Sequential substitutions in a nanobody against a Bacterial toxin 50 domain-containing protein

The target was the Bacterial toxin 50 domain-containing protein from the Staphylococcus intermedius group, possibly a single domain of it.

Target sequence: MPIPSYTELDNNELNSFIQQKTGSGRLIASDTGEWRNKEVIDFGKDIGKVNINGKFITTKWGIVHYSKTGTHVIPKKED

Starting nanobody, numbered sequentially along the chain: QVQLQESGGGLVQTGGSLRLSCKASGRSLSAYFLAWSRQAPGKQREFVASINWKRGNPYYSGSVKGRFTVSRDNAKETVYLQMNDLKPEDSAVYYCAAFRLPRGTLGGGVESYWGRGTQVTVSS

A model of the two together, with the target as the first chain:
Amino acid sequence: MPIPSYTELDNNELNSFIQQKTGSGRLIASDTGEWRNKEVIDFGKDIGKVNINGKFITTKWGIVHYSKTGTHVIPKKED
Amino acid sequence: QVQLQESGGGLVQTGGSLRLSCKASGRSLSAYFLAWSRQAPGKQREFVASINWKRGNPYYSGSVKGRFTVSRDNAKETVYLQMNDLKPEDSAVYYCAAFRLPRGTLGGGVESYWGRGTQVTVSS
């Protein structure tokens, strides 16, 4: 599968943005109200590119995935 | 570590309004999301609305968007759900939830806390 989205930040920058921005975004919940361990954040700076119909578009928005082994960010198109 | 108590439920006629409150105690909420969910008898619980404590940005399910408003009062450590234009299908026990997010890229998951709920009944 081609990469649909990717970040352009190194790990130190990513950790800094996550620390600054977690809790400032929109919580992604299931239809039953269960939290899906994901948060949509407007990082306010370009963080990577998202693939929209085969074109990579720069974005400031990302989905933060919280897991037991760590937290990572996948760029997404603007809400 | 966080205790949540909902209040403001009751009986109201179709088209009426209610305001629910969710008082949080025990810890600062700066690293939390607050959410409202509801559950009618014999049905699965469903998401209603959420608000981040840090910025106050709300999000709504499609079934309540335009009718309900979630807000917060930092000084009172309270989240509100203003429910307007109520319909019989809004009848449910309404639950407040708090989700504490981890800092940075450290693991450990998310802590969740739930209130006992408050009954909302909308008569036709």

Every structure described here was computed, and every verdict on binding was derived from scores of those predicted interfaces; nothing was measured at the bench.

Round 1. Swapping in F33→Y was predicted to leave the nanobody a weaker binder of the target. The parent here was the starting design. Position 33 lies in CDR1, and in the parent the F33 ring rested against the target's G23, G25, R26, L27 and E39, a mostly nonpolar patch with one acidic residue at its edge. Y33 could not be placed reliably in the model, so its contacts are uncertain. Tyrosine keeps the aromatic ring but adds a polar hydroxyl, which may have suited this snug, largely nonpolar setting less well. The parent was retained.

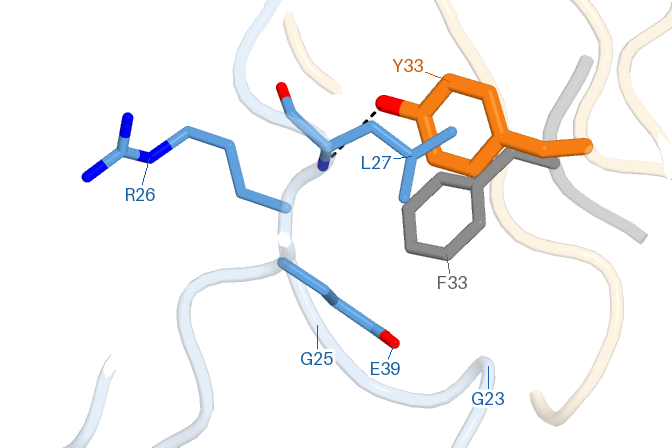
Close-up of F33→Y, with the old side chain in gray, the new one in orange and the target residues G23, G25, R26, L27 and E39 in blue. These views use one predicted model apiece and draw its polar contacts as dashes; the text counts only contacts that most of the models share.

Round 2. Note on K54→N: predicted binding went down. K54 belongs to CDR2. In the parent its side chain hydrogen-bonded to the backbone of the target's Q20 and lay against the target's G23 and S24. The model gave no dependable position for N54, so it is unclear which of these contacts survived. Asparagine is shorter than lysine and has less hydrocarbon to lay over G23 and S24, which is a plausible reason for the loss. The parent was again unchanged.

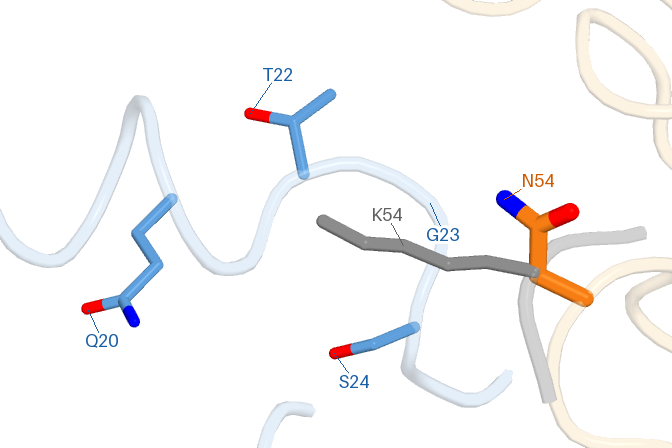
Close-up of K54→N, with the target residues Q20, T22, G23 and S24.

Round 3. With L101→P in place, predicted binding to the target was far stronger than for the parent. Position 101 is in CDR3, where L101 had packed against the target's W35 and Y66. P101 kept both of these aromatic neighbors and also touched the target's T22, while V110, elsewhere in the same binder loop, gained a contact with the target's N37. These additions look small beside the size of the predicted gain. Proline is nonpolar like leucine but more rigid, so a stiffer loop may have contributed, though the contacts alone cannot show it. L101→P was carried forward, and the design bearing it became the parent.

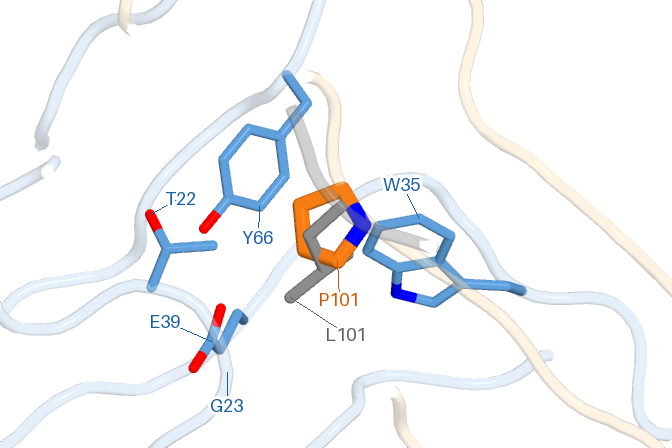
Close-up of L101→P, with the target residues T22, G23, W35, E39 and Y66.

Round 4. Against the parent, F99→G was predicted to leave the nanobody a far poorer binder. F99 sits in CDR3, close to position 101, and its ring had covered the target's L27 and W35. Glycine has no side chain to put in its place, and the model did not settle on a trustworthy arrangement for G99. The likeliest reason for the large predicted loss is simply that the nonpolar cover over L27 and W35 was gone. The substitution was dropped, and the parent still differed from the starting design only by L101→P.

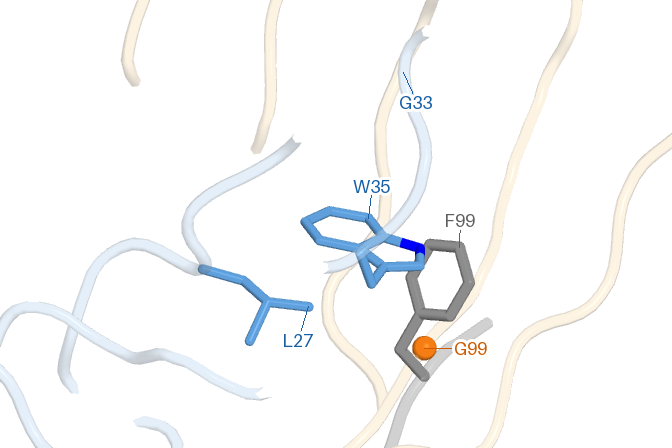
Close-up of F99→G, with the target residues L27, G33 and W35.

Round 5. The read on L29→F was a probable gain in predicted affinity. Position 29 is in CDR1, but neither L29 nor F29 made a lasting contact with the target in the models. The change exchanged one nonpolar side chain for a larger, aromatic one. Any benefit would therefore have to be indirect, perhaps through the way the binder's own loop is held, and the contacts offer no explanation. L29→F was carried forward, giving a parent with both L101→P and L29→F.

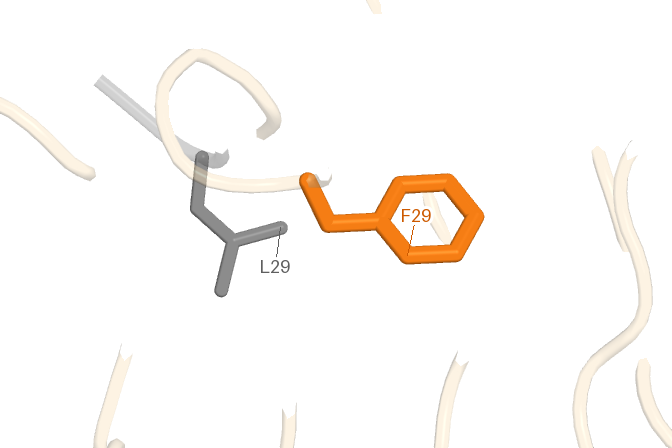
Close-up of L29→F, where no target residue is close enough to be drawn.

Round 6. Swapping in F33→A was predicted to leave the nanobody a weaker binder of the target. In this parent, F33 packed against the target's G23, L27, W35 and E39. A33 reached only L27. The surroundings shifted too: the binder's N52 gained a hydrogen bond to the target's E39 and a contact with L27, but gave up its side-chain hydrogen bond to the backbone of S24 and its packing there, and the binder's R55 also let go of S24. Alanine is probably too small to fill the space that the ring had occupied. The parent stood.

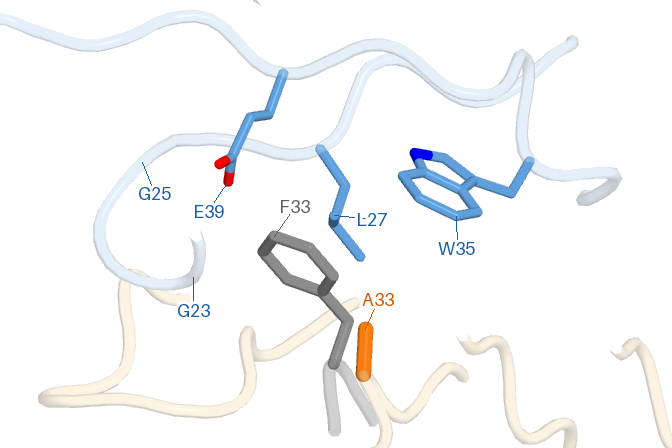
Close-up of F33→A, with the target residues G23, G25, L27, W35 and E39.

Round 7. Note on W53→R: predicted binding went down by a wide margin. W53, in CDR2, packed on the target's T22 and G23 and shared a backbone-to-backbone hydrogen bond with G23. R53 kept that backbone bond and the packing on G23, and its side chain added a hydrogen bond to the backbone of T22. At the far side of the interface, the binder's G104 and T105 gained hydrogen bonds to the target's T71 and N15. Against this, F33 lost W35, N52 lost G23, and K54 lost its bond to the backbone of Q19. The new polar contacts evidently did not make up for the missing broad aromatic surface, which is the probable cause. The parent was kept.

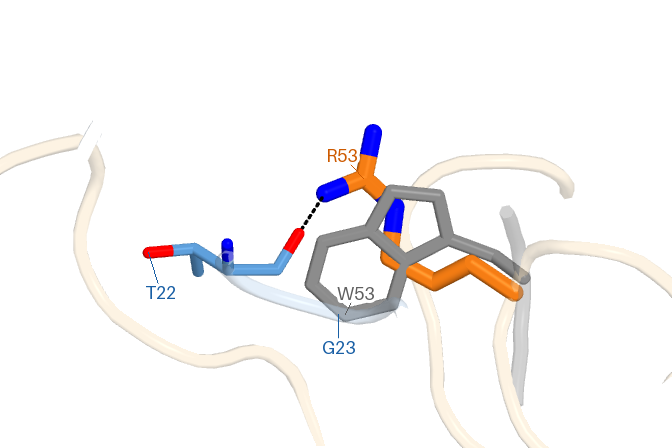
Close-up of W53→R, with the target residues T22 and G23.

Round 8. With F33→M in place, predicted binding to the target was far weaker than for the parent. M33 kept only the contact with the target's L27, losing those with G23, W35 and E39. Methionine is nonpolar and fairly large, but it is flexible and has no ring, so it probably could not reproduce the flat face that phenylalanine offered. The loss was larger than the one predicted for alanine, which had kept the same single contact, so the contacts at this position do not account for the difference. The parent did not change.

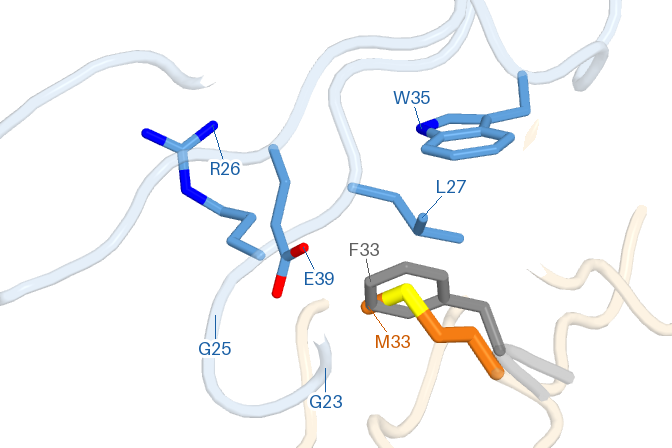
Close-up of F33→M, with the target residues G23, G25, R26, L27, W35 and E39.

Round 9. Against the parent, F33→I was predicted to leave the nanobody a far poorer binder. The substitution again removed the CDR1 ring that had packed on the target's G23, L27, W35 and E39. The model was unsure where I33 belonged, so no replacement contacts can be claimed. Isoleucine is nonpolar but branched rather than flat, and the missing aromatic ring is the most plausible reason, as it was for methionine. The parent was retained.

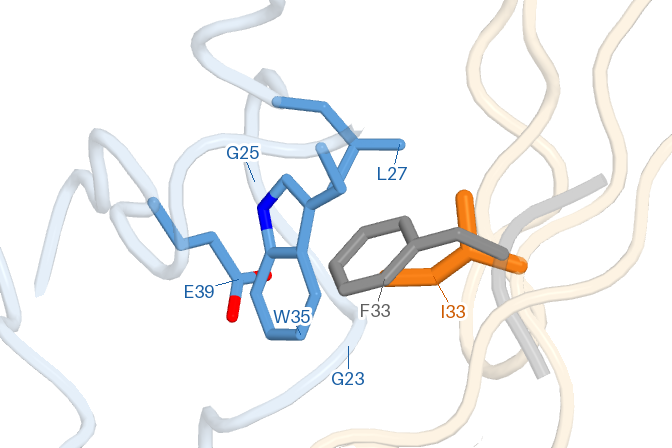
Close-up of F33→I, with the target residues G23, G25, L27, W35 and E39.

Round 10. The read on K54→L was probably no real difference in predicted affinity. In this parent the K54 side chain hydrogen-bonded to the backbone of the target's Q19, Q20 and T22 and packed on T22, G23 and S24, while its backbone paired with that of G23. L54 lost all the side-chain hydrogen bonds and the contact with T22, but kept the backbone pairing and the packing on G23 and S24. Leucine's nonpolar bulk may have compensated for the lost polar contacts. With no predicted advantage, the substitution was not adopted.

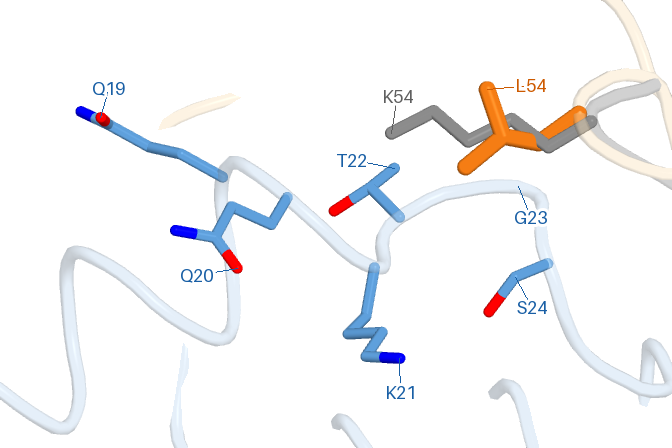
Close-up of K54→L, with the target residues Q19, Q20, K21, T22, G23 and S24.

Round 11. Swapping in W53→Q was predicted to leave the nanobody a far weaker binder of the target. Q53 held on to the backbone bond with the target's G23 and still packed on that residue, but it no longer touched T22. Nearby, the binder's F33 lost W35, and K54 lost its side-chain bonds to the backbone of Q19 and Q20. Glutamine is smaller than tryptophan, polar and not aromatic, so the loss of nonpolar surface is again the likely reason. The parent stayed in place.

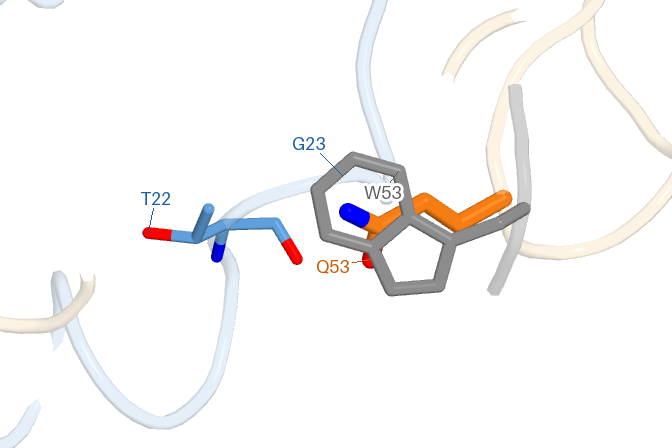
Close-up of W53→Q, with the target residues T22 and G23.

Round 12. Note on Y59→Q: predicted binding went down sharply. Y59 is in CDR2, and its ring had packed on the target's G25 and R26. Q59 stayed against R26 and made a side-chain hydrogen bond to the backbone of L27, but lost G25. The binder's G108 also gained a backbone-to-backbone hydrogen bond with the target's K68. Two added hydrogen bonds thus accompanied a large predicted loss, which suggests that the aromatic surface mattered more here than extra polar contacts. The parent was unchanged.

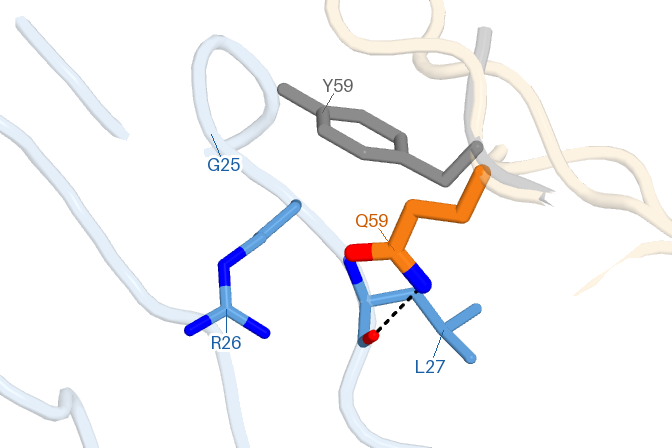
Close-up of Y59→Q, with the target residues G25, R26 and L27.

Round 13. With F99→I in place, predicted binding to the target was far weaker than for the parent. I99 still packed on the target's W35 but lost L27. Other contacts fell away as well: the binder's F33 lost W35, and F47, in the framework, lost both its backbone pairing with D31 and its packing on G33. Isoleucine is nonpolar but smaller than phenylalanine and not aromatic, so it probably covered this patch less completely. The parent was kept.

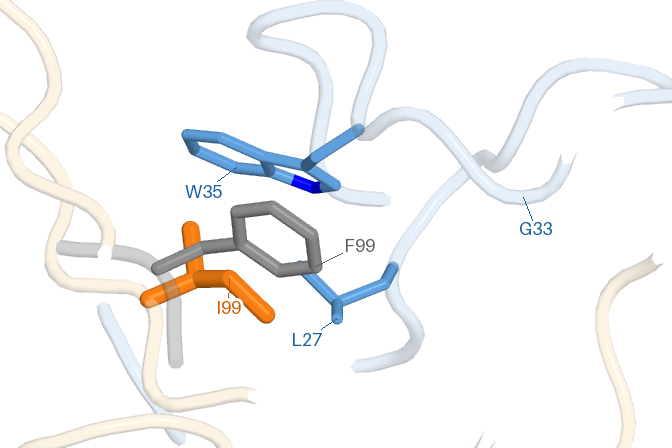
Close-up of F99→I, with the target residues L27, G33 and W35.

Round 14. Against the parent, R55→I was predicted to leave the nanobody an essentially unchanged binder. R55, in CDR2, packed on the target's S24 and lay near the target's K21, which carries the same positive charge. I55 kept the contact with S24 and removed the like-charge pair. Relief from that repulsion might have been expected to help, but any benefit was apparently small or offset by the loss of arginine's other properties. The substitution was not carried forward.

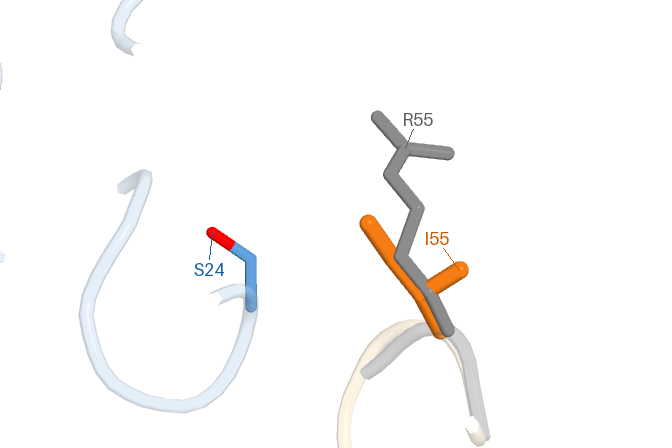
Close-up of R55→I, with the target residue S24.

Round 15. The read on Y59→K was a probable large loss in predicted affinity. It replaced the ring that had packed on the target's G25 and R26 with a flexible, positively charged chain. The model did not place K59 with any certainty, so its contacts remain unknown. The lost aromatic surface is the likely common factor with glutamine at this position, and here a positive charge was also introduced near the target's own R26. The parent stood.

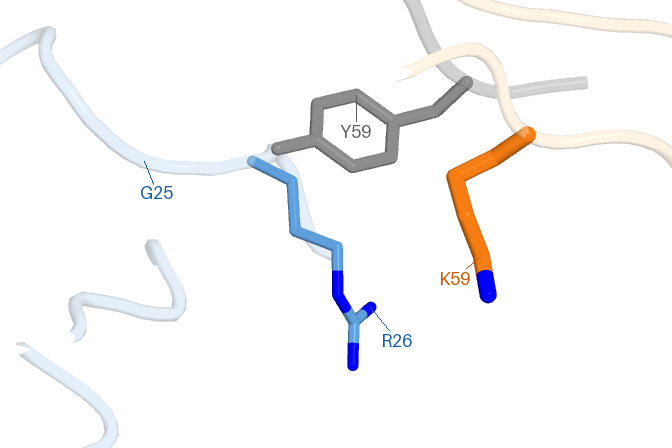
Close-up of Y59→K, with the target residues G25 and R26.

Round 16. Swapping in R100→E was predicted to leave the nanobody a weaker binder of the target. Position 100 is in CDR3, and both R100 and E100 made only marginal contact with the target's W35. The binder's T105 even gained a backbone-to-backbone hydrogen bond with the target's T71. The substitution reversed the side chain's charge, but the modelled contacts do not show why that should matter. It was not adopted.

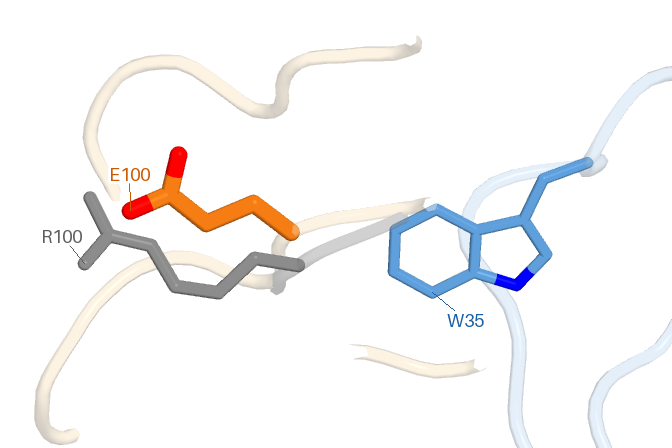
Close-up of R100→E, with the target residue W35.

The best design overall was therefore the parent established in round 5, carrying L101→P and L29→F. It was predicted to bind far better than the starting nanobody, with moderate confidence in its modelled interface.

Best design: QVQLQESGGGLVQTGGSLRLSCKASGRSFSAYFLAWSRQAPGKQREFVASINWKRGNPYYSGSVKGRFTVSRDNAKETVYLQMNDLKPEDSAVYYCAAFRPPRGTLGGGVESYWGRGTQVTVSS

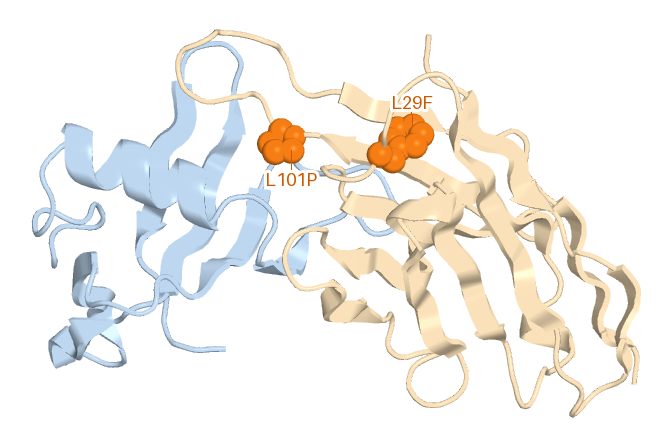
The whole final complex, with the target in pale blue, the binder in pale orange and the side chains that differ from the start shown as orange spheres.

Taken together, the predictions favor a binder that lays aromatic side chains over the target's exposed strand and neighboring loops. Binder position 33 needed phenylalanine to cover G23, L27, W35 and E39: tyrosine, alanine, methionine and isoleucine were all predicted to be weaker, so neither a ring with a hydroxyl nor a nonpolar chain without a ring was enough. Position 99 likewise favored phenylalanine, against L27 and W35, over isoleucine or glycine. Position 59 favored tyrosine beside G25 and R26 over glutamine or lysine, and position 53 favored tryptophan over T22 and G23 rather than arginine or glutamine. At positions 53 and 59, new hydrogen bonds did not rescue a design that had lost its ring.

Position 101 favored a compact, rigid proline between T22, W35 and Y66 over leucine, by a large predicted margin. Phenylalanine at position 29 was also favored over leucine, for reasons the contacts do not reveal.

Other positions were more forgiving. At 54, lysine and leucine were predicted to be equivalent, while asparagine was weaker, which points to a side chain long or bulky enough to cover G23 and S24. At 55, isoleucine did as well as arginine, so a positive charge near K21 seems neither required nor clearly harmful. At 100, the predictions favored arginine over glutamate, although its contact with the target was slight.

What the predictions advise against is trimming the aromatic residues at 33, 53, 59 and 99, or trading them for polar or charged chains in the hope that added hydrogen bonds will compensate.